# Substitutions in a minibinder against a universal stress protein

The target is a universal stress protein from Pseudomonadota, or possibly one domain of it: MYKHILVPTDGSRLSAKAVKAAAALAKKLGAKLTGVYVIPPYVPPMYGEAAVYVPEVTPKRYKDLAEKEAKKALAAVEIAAQVAGVPCKTTWVTKDQAWDGIIRTARARKCDLIVMASHGRRGLTGLLLGSETTKVLTHSKVPVLVCR

The starting design is a minibinder of 69 residues: MKRSSKKVKRGNFDILFELVEDGDRASISADIKYEGGSLYFKLVFKRKDAEESIKNTETIVDILIEEAQ

Predicted starting complex, target first:
């Protein structure tokens, strides 16, 4: 039925619930799992209309920190997959908006199901679904399971 | 656009199925609520694939309920 599950993660507790659900479902279906972390592009600090590169906020430092966070979040996917005994790969992608990175990764990796959290790190609203999750639901060509 | 829904109770799980039809496309969703949380599944499909898509959704719901117990 489903053979390749994409599970986006941002390292939050909500995404951890989705990761556990994705691994358990992958085990039950005999599917493989791909974890994805979406890194926003570097935006230099601005003073008026000029970009300013200061030592603490450089493209290299941003990239290093973002990839460190991505590896940390994706390690949880690898662990959940190992515990469940399912094949797993992880990746990160750079996109302005997480929903777009998620959908493009699902397409590029030929995933046939997305399992994701209802909210990301900015999930402290009164809404049932975060804006990125809503956009994935609207734009996805594959089924989406949302964990609340 | 046409909407229909069905509520199902299975043990401690309350499931709301919704079917939305719009032209040659449709979506089915399952909103699963229980004491430990909630799950929401959505599949968009072409109307010609409706029988398979509905069956797949029911199968996924059965699996999710079993795993949540």
């Amino acid at each position: 039925m489903y053979k390749h599950i994409l599970v986006p993660t941002d390292g939050s507790r909500l995404s951890a619930k989705a990761v556990k659900a994705a691994a358990a479902l992958a085990k039950k279906l005999g599917a493989k799992l791909t974890g994805v972390y979406v890194i926003p592009p570097y935006v230099p600090p601005m003073y008026g209309e000029a970009a300013v590169y200061v030592p603490e906020v450089t493209p290299k430092r941003y990239k290093d920190l973002a990839e460190k966070e991505a590896k940390k979040a994706l390690a949880a996917v690898e662990i959940a997959a190992q515990v469940a005994g399912v094949p797993c790969k992880t990746t990160w992608v750079t996109k302005d908006q997480a929903w777009d990175g998620i959908i493009r990764t699902a397409r590029a990796r030929k995933c046939d199901l997305i399992v994701m959290a209802s909210h990301g790190r900015r999930g402290l609203t009164g809404l049932l679904l975060g804006s990125e999750t809503t956009k994935v639901l609207t734009h996805s060509k594959v089924p989406v399971l949302v964990c609340r | 656009m046409k909407r229909s829904s069905k509520k199902v109770k299975r043990g401690n799980f309350d499931i709301l199925f919704e079917l939305v039809e719009d032209g040659d496309r449709a979506s089915i969703s399952a909103d699963i609520k229980y004491e430990g949380g909630s799950l929401y599944f959505k599949l968009v499909f072409k109307r010609k694939d409706a029988e398979e898509s509905i069956k797949n959704t029911e199968t996924i719901v059965d699996i999710l309920i079993e795993e949540a117990q």

The site has two adjoining parts. In the starting complex, the binder's fourth strand pairs with the target's C-terminal strand, making backbone hydrogen bonds from binder Ser38, Tyr40 and Lys42 to target Arg148, Val146 and Val144, respectively. Alongside, the binder's helix covers a largely hydrophobic patch formed by target Met1, Tyr2, Leu25, Leu29 and Leu145, with Lys28 at its edge.

All structures and outcomes here are computed rather than measured, and each change in binding reflects how a structure prediction model scores a variant's interface. Every variant is compared with the parent sequence, meaning the best design so far.

## The pairing strand and the start of the helix

K42F, in the binder's fourth strand, leaves predicted binding about the same. Like lysine, phenylalanine rests against target Leu137 and keeps the backbone hydrogen bond to Val144. The ring finds no new partner, and the parent sequence is retained.

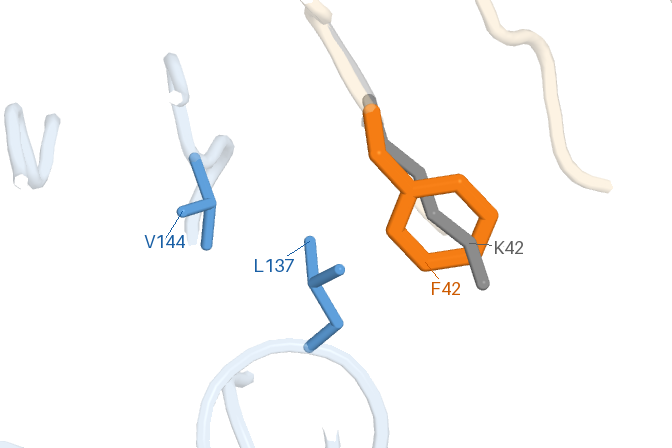
K42F beside target Leu137 and Val144, with the old side chain in gray, the new one in orange and target residues in blue. Each close-up shows one of several predicted models, with close polar atoms joined by dashes; a bond that most other predictions lack is treated as absent in the text.

The helix variant E51K is level with the parent sequence by the score and is not kept. Neither glutamate nor lysine makes a lasting contact with the target here, which probably explains why reversing the charge matters so little.

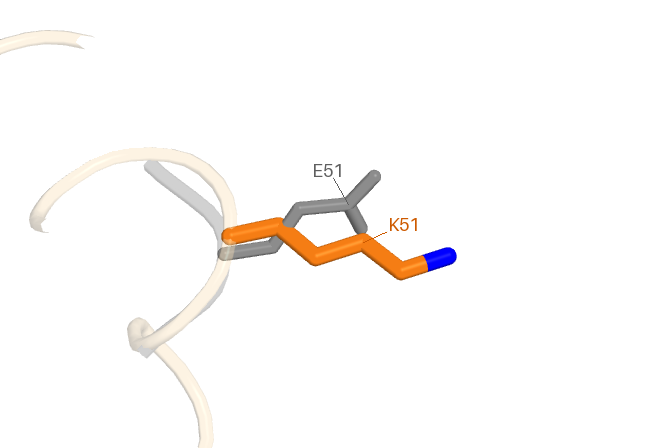
E51K, with no target residue near enough to be drawn.

## The hydrophobic face of the helix

I60Q gives a far poorer predicted binder. Binder Ile60 lies against target Met1 and Tyr2, whereas the glutamine variant cannot be placed on the target with confidence. Its contacts are therefore unknown, but a polar amide is likely to be a poor replacement for hydrocarbon on this patch.

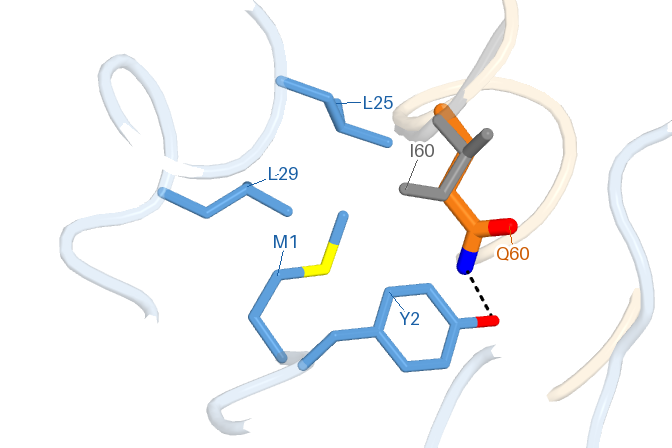
I60Q with target Met1, Tyr2, Leu25 and Leu29.

One helical turn along, I63F is inferior by the score. Both side chains touch target Leu25, Lys28 and Leu29, so the contacts alone do not explain the decline. The larger, flat ring may fit that surface less comfortably than isoleucine.

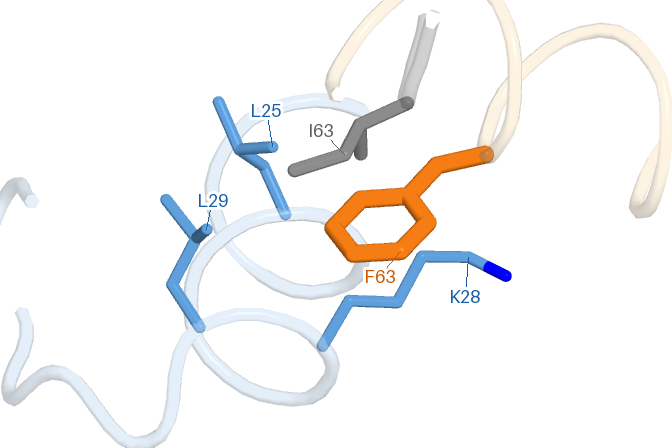
I63F with target Leu25, Lys28 and Leu29.

## Charges along the strand

K42R makes no appreciable difference to the score. Arginine preserves the contacts with target Leu137 and Val144 and adds a hydrogen bond to the Leu137 backbone. That bond may only just repay the cost of ordering a flexible side chain, and the parent sequence stays as it is.

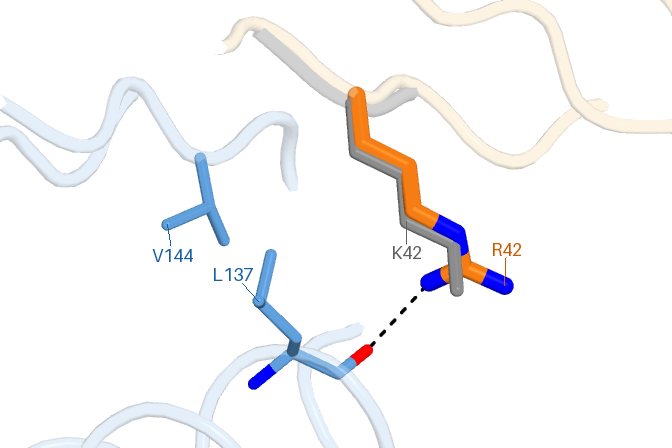
K42R with target Leu137 and Val144.

S38D, earlier in the same strand, is about as good a predicted binder as the parent sequence. The backbone pairing with target Arg148 persists, while serine's additional hydrogen bond to that residue gives way to packing and a salt bridge. Charged groups must shed water to pair, which may cancel the benefit. Aspartate is not carried forward.

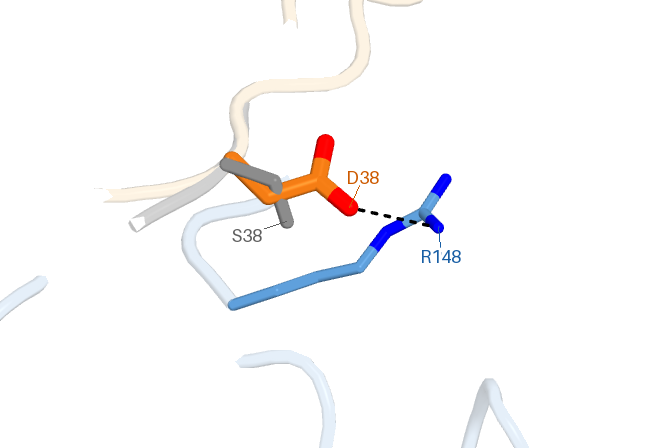
S38D with target Arg148.

## The helix at the target's N-terminus

With I60W, the variant is far inferior by the score. Isoleucine's packing against target Met1 and Tyr2 is replaced by a complex too uncertain to interpret. Tryptophan is hydrophobic but very bulky, suggesting that size and shape matter here as well as polarity.

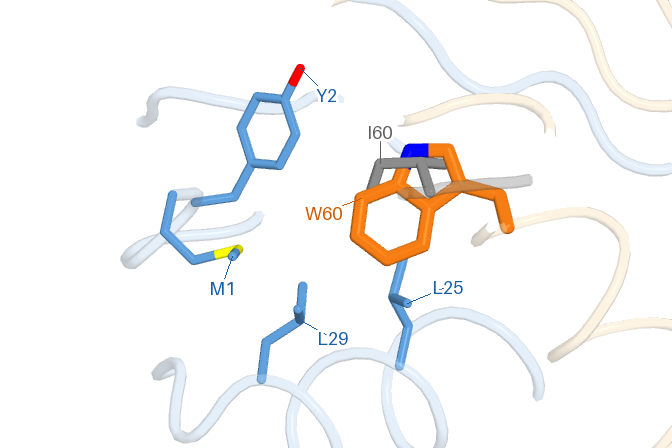
I60W with target Met1, Tyr2, Leu25 and Leu29.

I60Y is also a far poorer predicted binder. Tyrosine still touches target Tyr2 but no longer Met1. Binder Thr59 loses Met1 too, and binder Glu67 loses its salt bridge to target Lys28, as though the ring keeps the helix from seating. Together, the substitutions at position 60 point to a need for a compact aliphatic side chain.

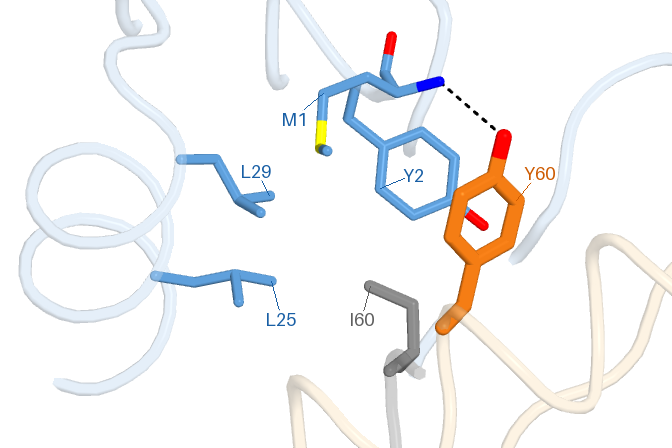
I60Y with target Met1, Tyr2, Leu25 and Leu29.

## The middle of the strand

K42Y scores much like the parent sequence and is set aside. Tyrosine reproduces lysine's packing against target Leu137 and its backbone bond to Val144. In this arrangement, long basic side chains and aromatic ones appear interchangeable.

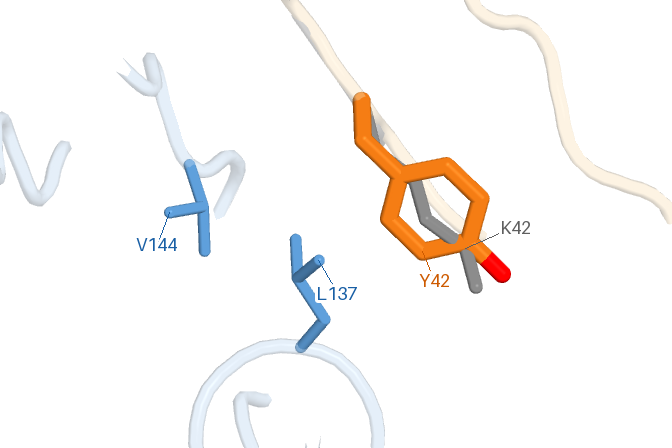
K42Y with target Leu137 and Val144.

Next door, L43P yields a poorer predicted binder. Proline keeps leucine's contact with target Pro143, and new contacts even appear, from binder Phe41 to target Leu113 and from binder Ile60 to target Leu29. The cost probably lies in the backbone, since proline lacks an amide hydrogen and fits badly into a regular strand.

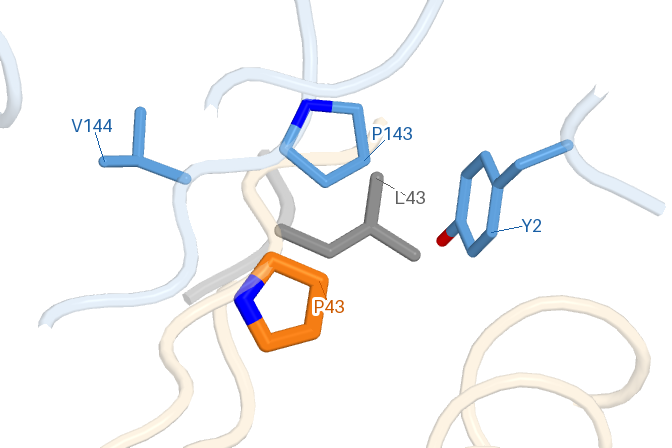
L43P with target Tyr2, Pro143 and Val144.

## The C-terminal end of the helix

The L64G variant is inferior by the score. Binder Leu64 reaches target Leu145, whereas glycine holds no consistent contact. Both the lost hydrophobic packing and glycine's low helix propensity could contribute.

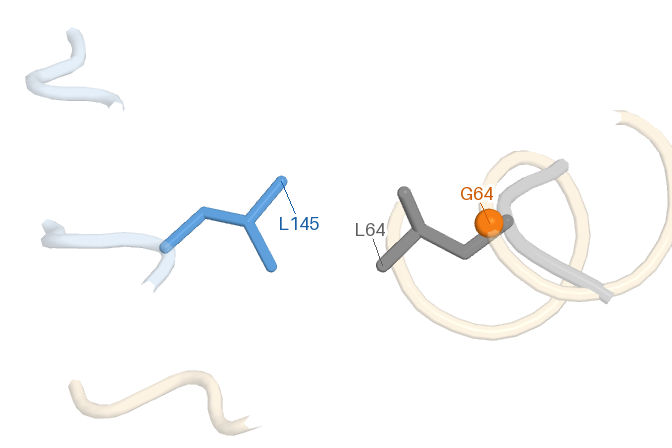
L64G with target Leu145.

E67R makes the design a poorer predicted binder. Glutamate's salt bridge to target Lys28 disappears, arginine lies against target Lys20 instead, and binder Lys42 loses touch with target Leu137. A positive charge near these lysines is plausibly unfavorable.

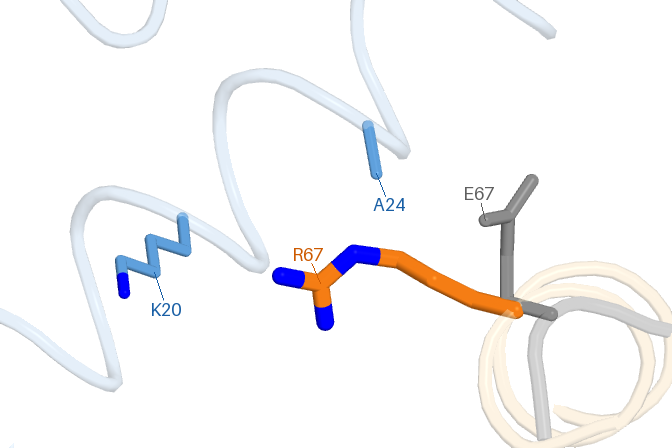
E67R with target Lys20 and Ala24, the old binder overlaid on the new pose.

## Side chains of the pairing strand

S38K leaves the score essentially unchanged and is not adopted. Lysine gives up serine's bonds to target Arg148 and finds no stable partner. Binder Phe41 also loses target Pro143, and binder Glu67 its salt bridge to target Lys28. The contacts do not explain the even outcome, but they caution against treating any of these interactions as essential.

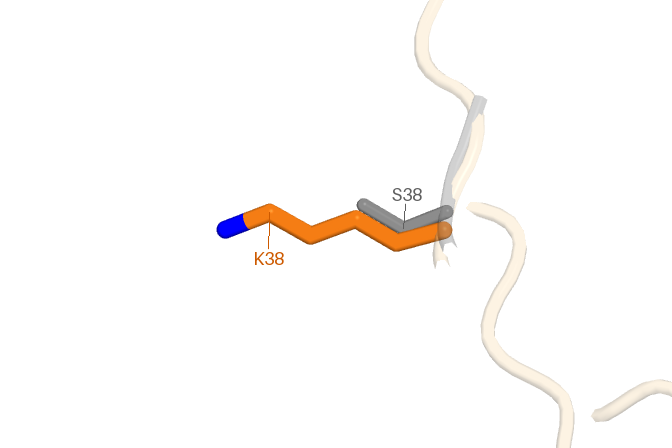
S38K, the old binder overlaid on the new pose, with no target residue near enough to be drawn.

F41Y produces a better predicted binder. The ring keeps its contacts with target Pro143 and Leu145 and now both packs against and hydrogen-bonds to target Tyr2. Binder Ile60 also gains contact with target Leu25. The likely advantage is that the hydroxyl adds a polar interaction without sacrificing existing packing. This variant becomes the parent sequence.

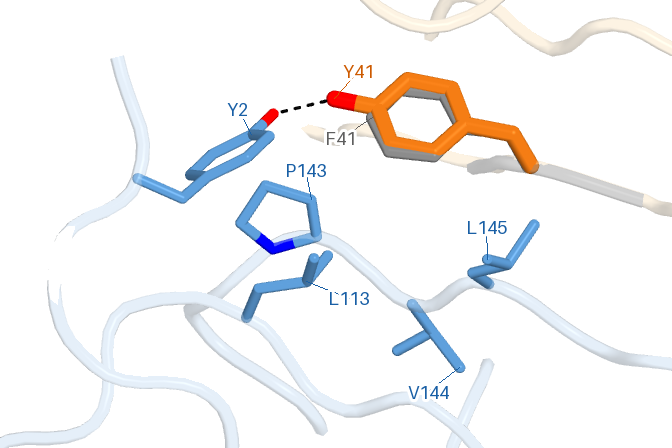
F41Y with target Tyr2, Leu113, Pro143, Val144 and Leu145.

## The N-terminal part of the helix

S53G is inferior by the score to the new parent sequence, so serine stays. Neither residue has a persistent target contact, yet binder Ile63 loses its packing against target Leu25. The effect is presumably indirect, with glycine loosening the helix that presents the hydrophobic side chains.

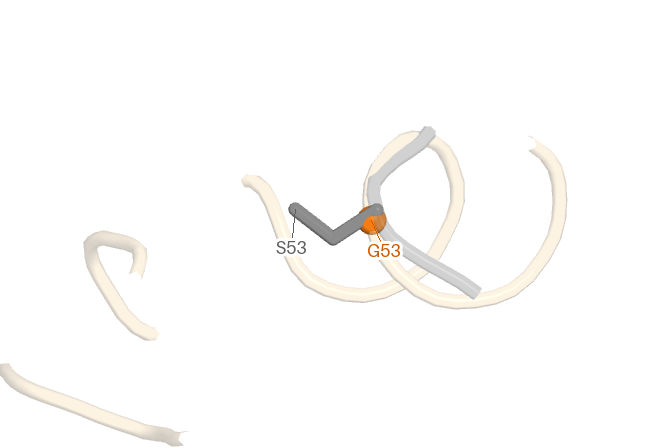
S53G, with no target residue near enough to be drawn.

## The binder's sheet

K42E gives a far better predicted binder and joins F41Y in the parent sequence. Lysine touched target Leu137 and paired with Val144. Glutamate instead pairs with the backbone of target Val146 and forms a salt bridge to Arg148.

The binder has shifted, moving the strand register by two residues. Binder Tyr40 leaves target Leu137 and takes over from binder Ser38 as the backbone partner of target Arg148. Binder Leu39 loses target Cys147, while binder Arg25, in the third strand, gains hydrogen bonds to the backbone of target Leu137 and Thr138.

A reasonable inference is that the negative charge favors this register by pairing with target Arg148, an ionic attraction that lysine, arginine, phenylalanine and tyrosine cannot offer. Glutamate is tested only alongside binder Tyr41, however, so its effect without that residue is unknown.

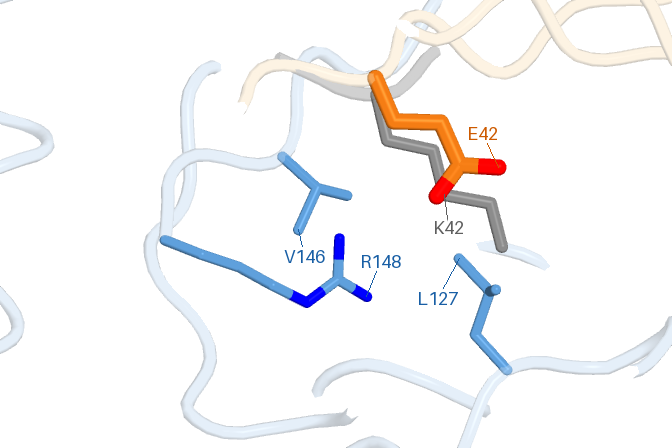
K42E with target Leu127, Val146 and Arg148, the old binder overlaid on the new pose.

R3N, in the binder's first strand, is neither superior nor inferior by the score and is not retained. Neither side chain engages the target steadily, consistent with a position that contributes little to the interface.

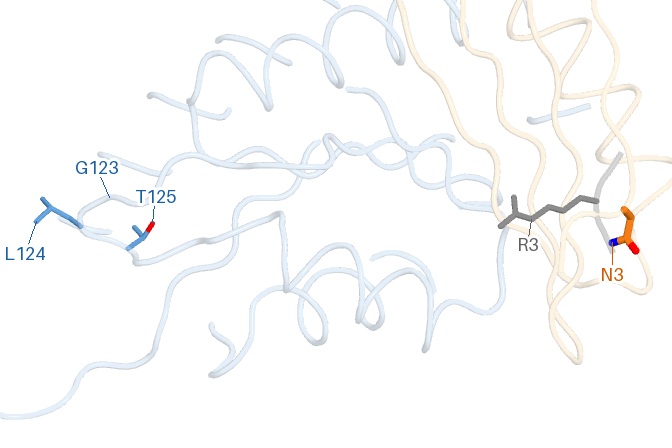
R3N with target Gly123, Leu124 and Thr125.

## The whole interface

The best design carries F41Y and K42E and is a far better predicted binder than the starting design, with a confidently modelled interface.

Its sequence is: MKRSSKKVKRGNFDILFELVEDGDRASISADIKYEGGSLYYELVFKRKDAEESIKNTETIVDILIEEAQ

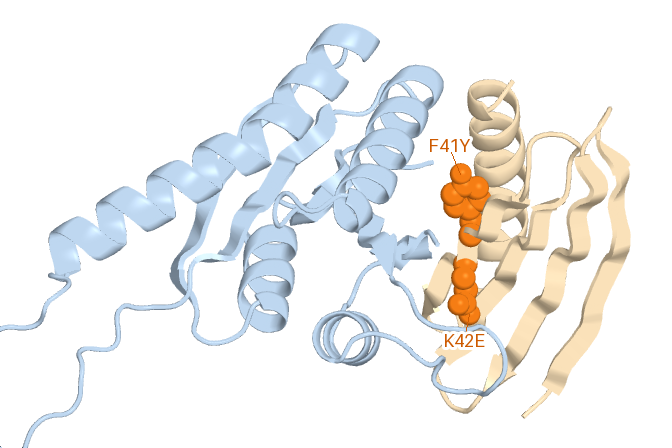
The final complex, with the target in pale blue, the binder in pale orange and the side chains that differ from the start as orange spheres.

The predictions favor a binder that pairs a strand with the target's C-terminal segment, with binder Tyr40, Glu42 and Val44 bonded to the backbone of target Arg148, Val146 and Val144. They favor glutamate at position 42, within reach of target Arg148, and tyrosine at 41. After the shift, however, binder Tyr41 lies against target Cys147 and binder Asn56 supplies the hydrogen bond to target Tyr2, so the tyrosine's original advantage may not persist.

On the helix, the predictions favor aliphatic side chains at binder positions 60, 63 and 64, which in the final complex cover target Met1, Ala21, Leu25, Leu29 and Leu145. Acidic residues suit the edge of this patch, where binder Glu66 pairs with target Lys28.

The substitutions to avoid, all assessed before the register shift, are glutamine or large aromatics at binder position 60 above all, followed by phenylalanine at 63, arginine at 67, proline in the pairing strand and glycine in the helix.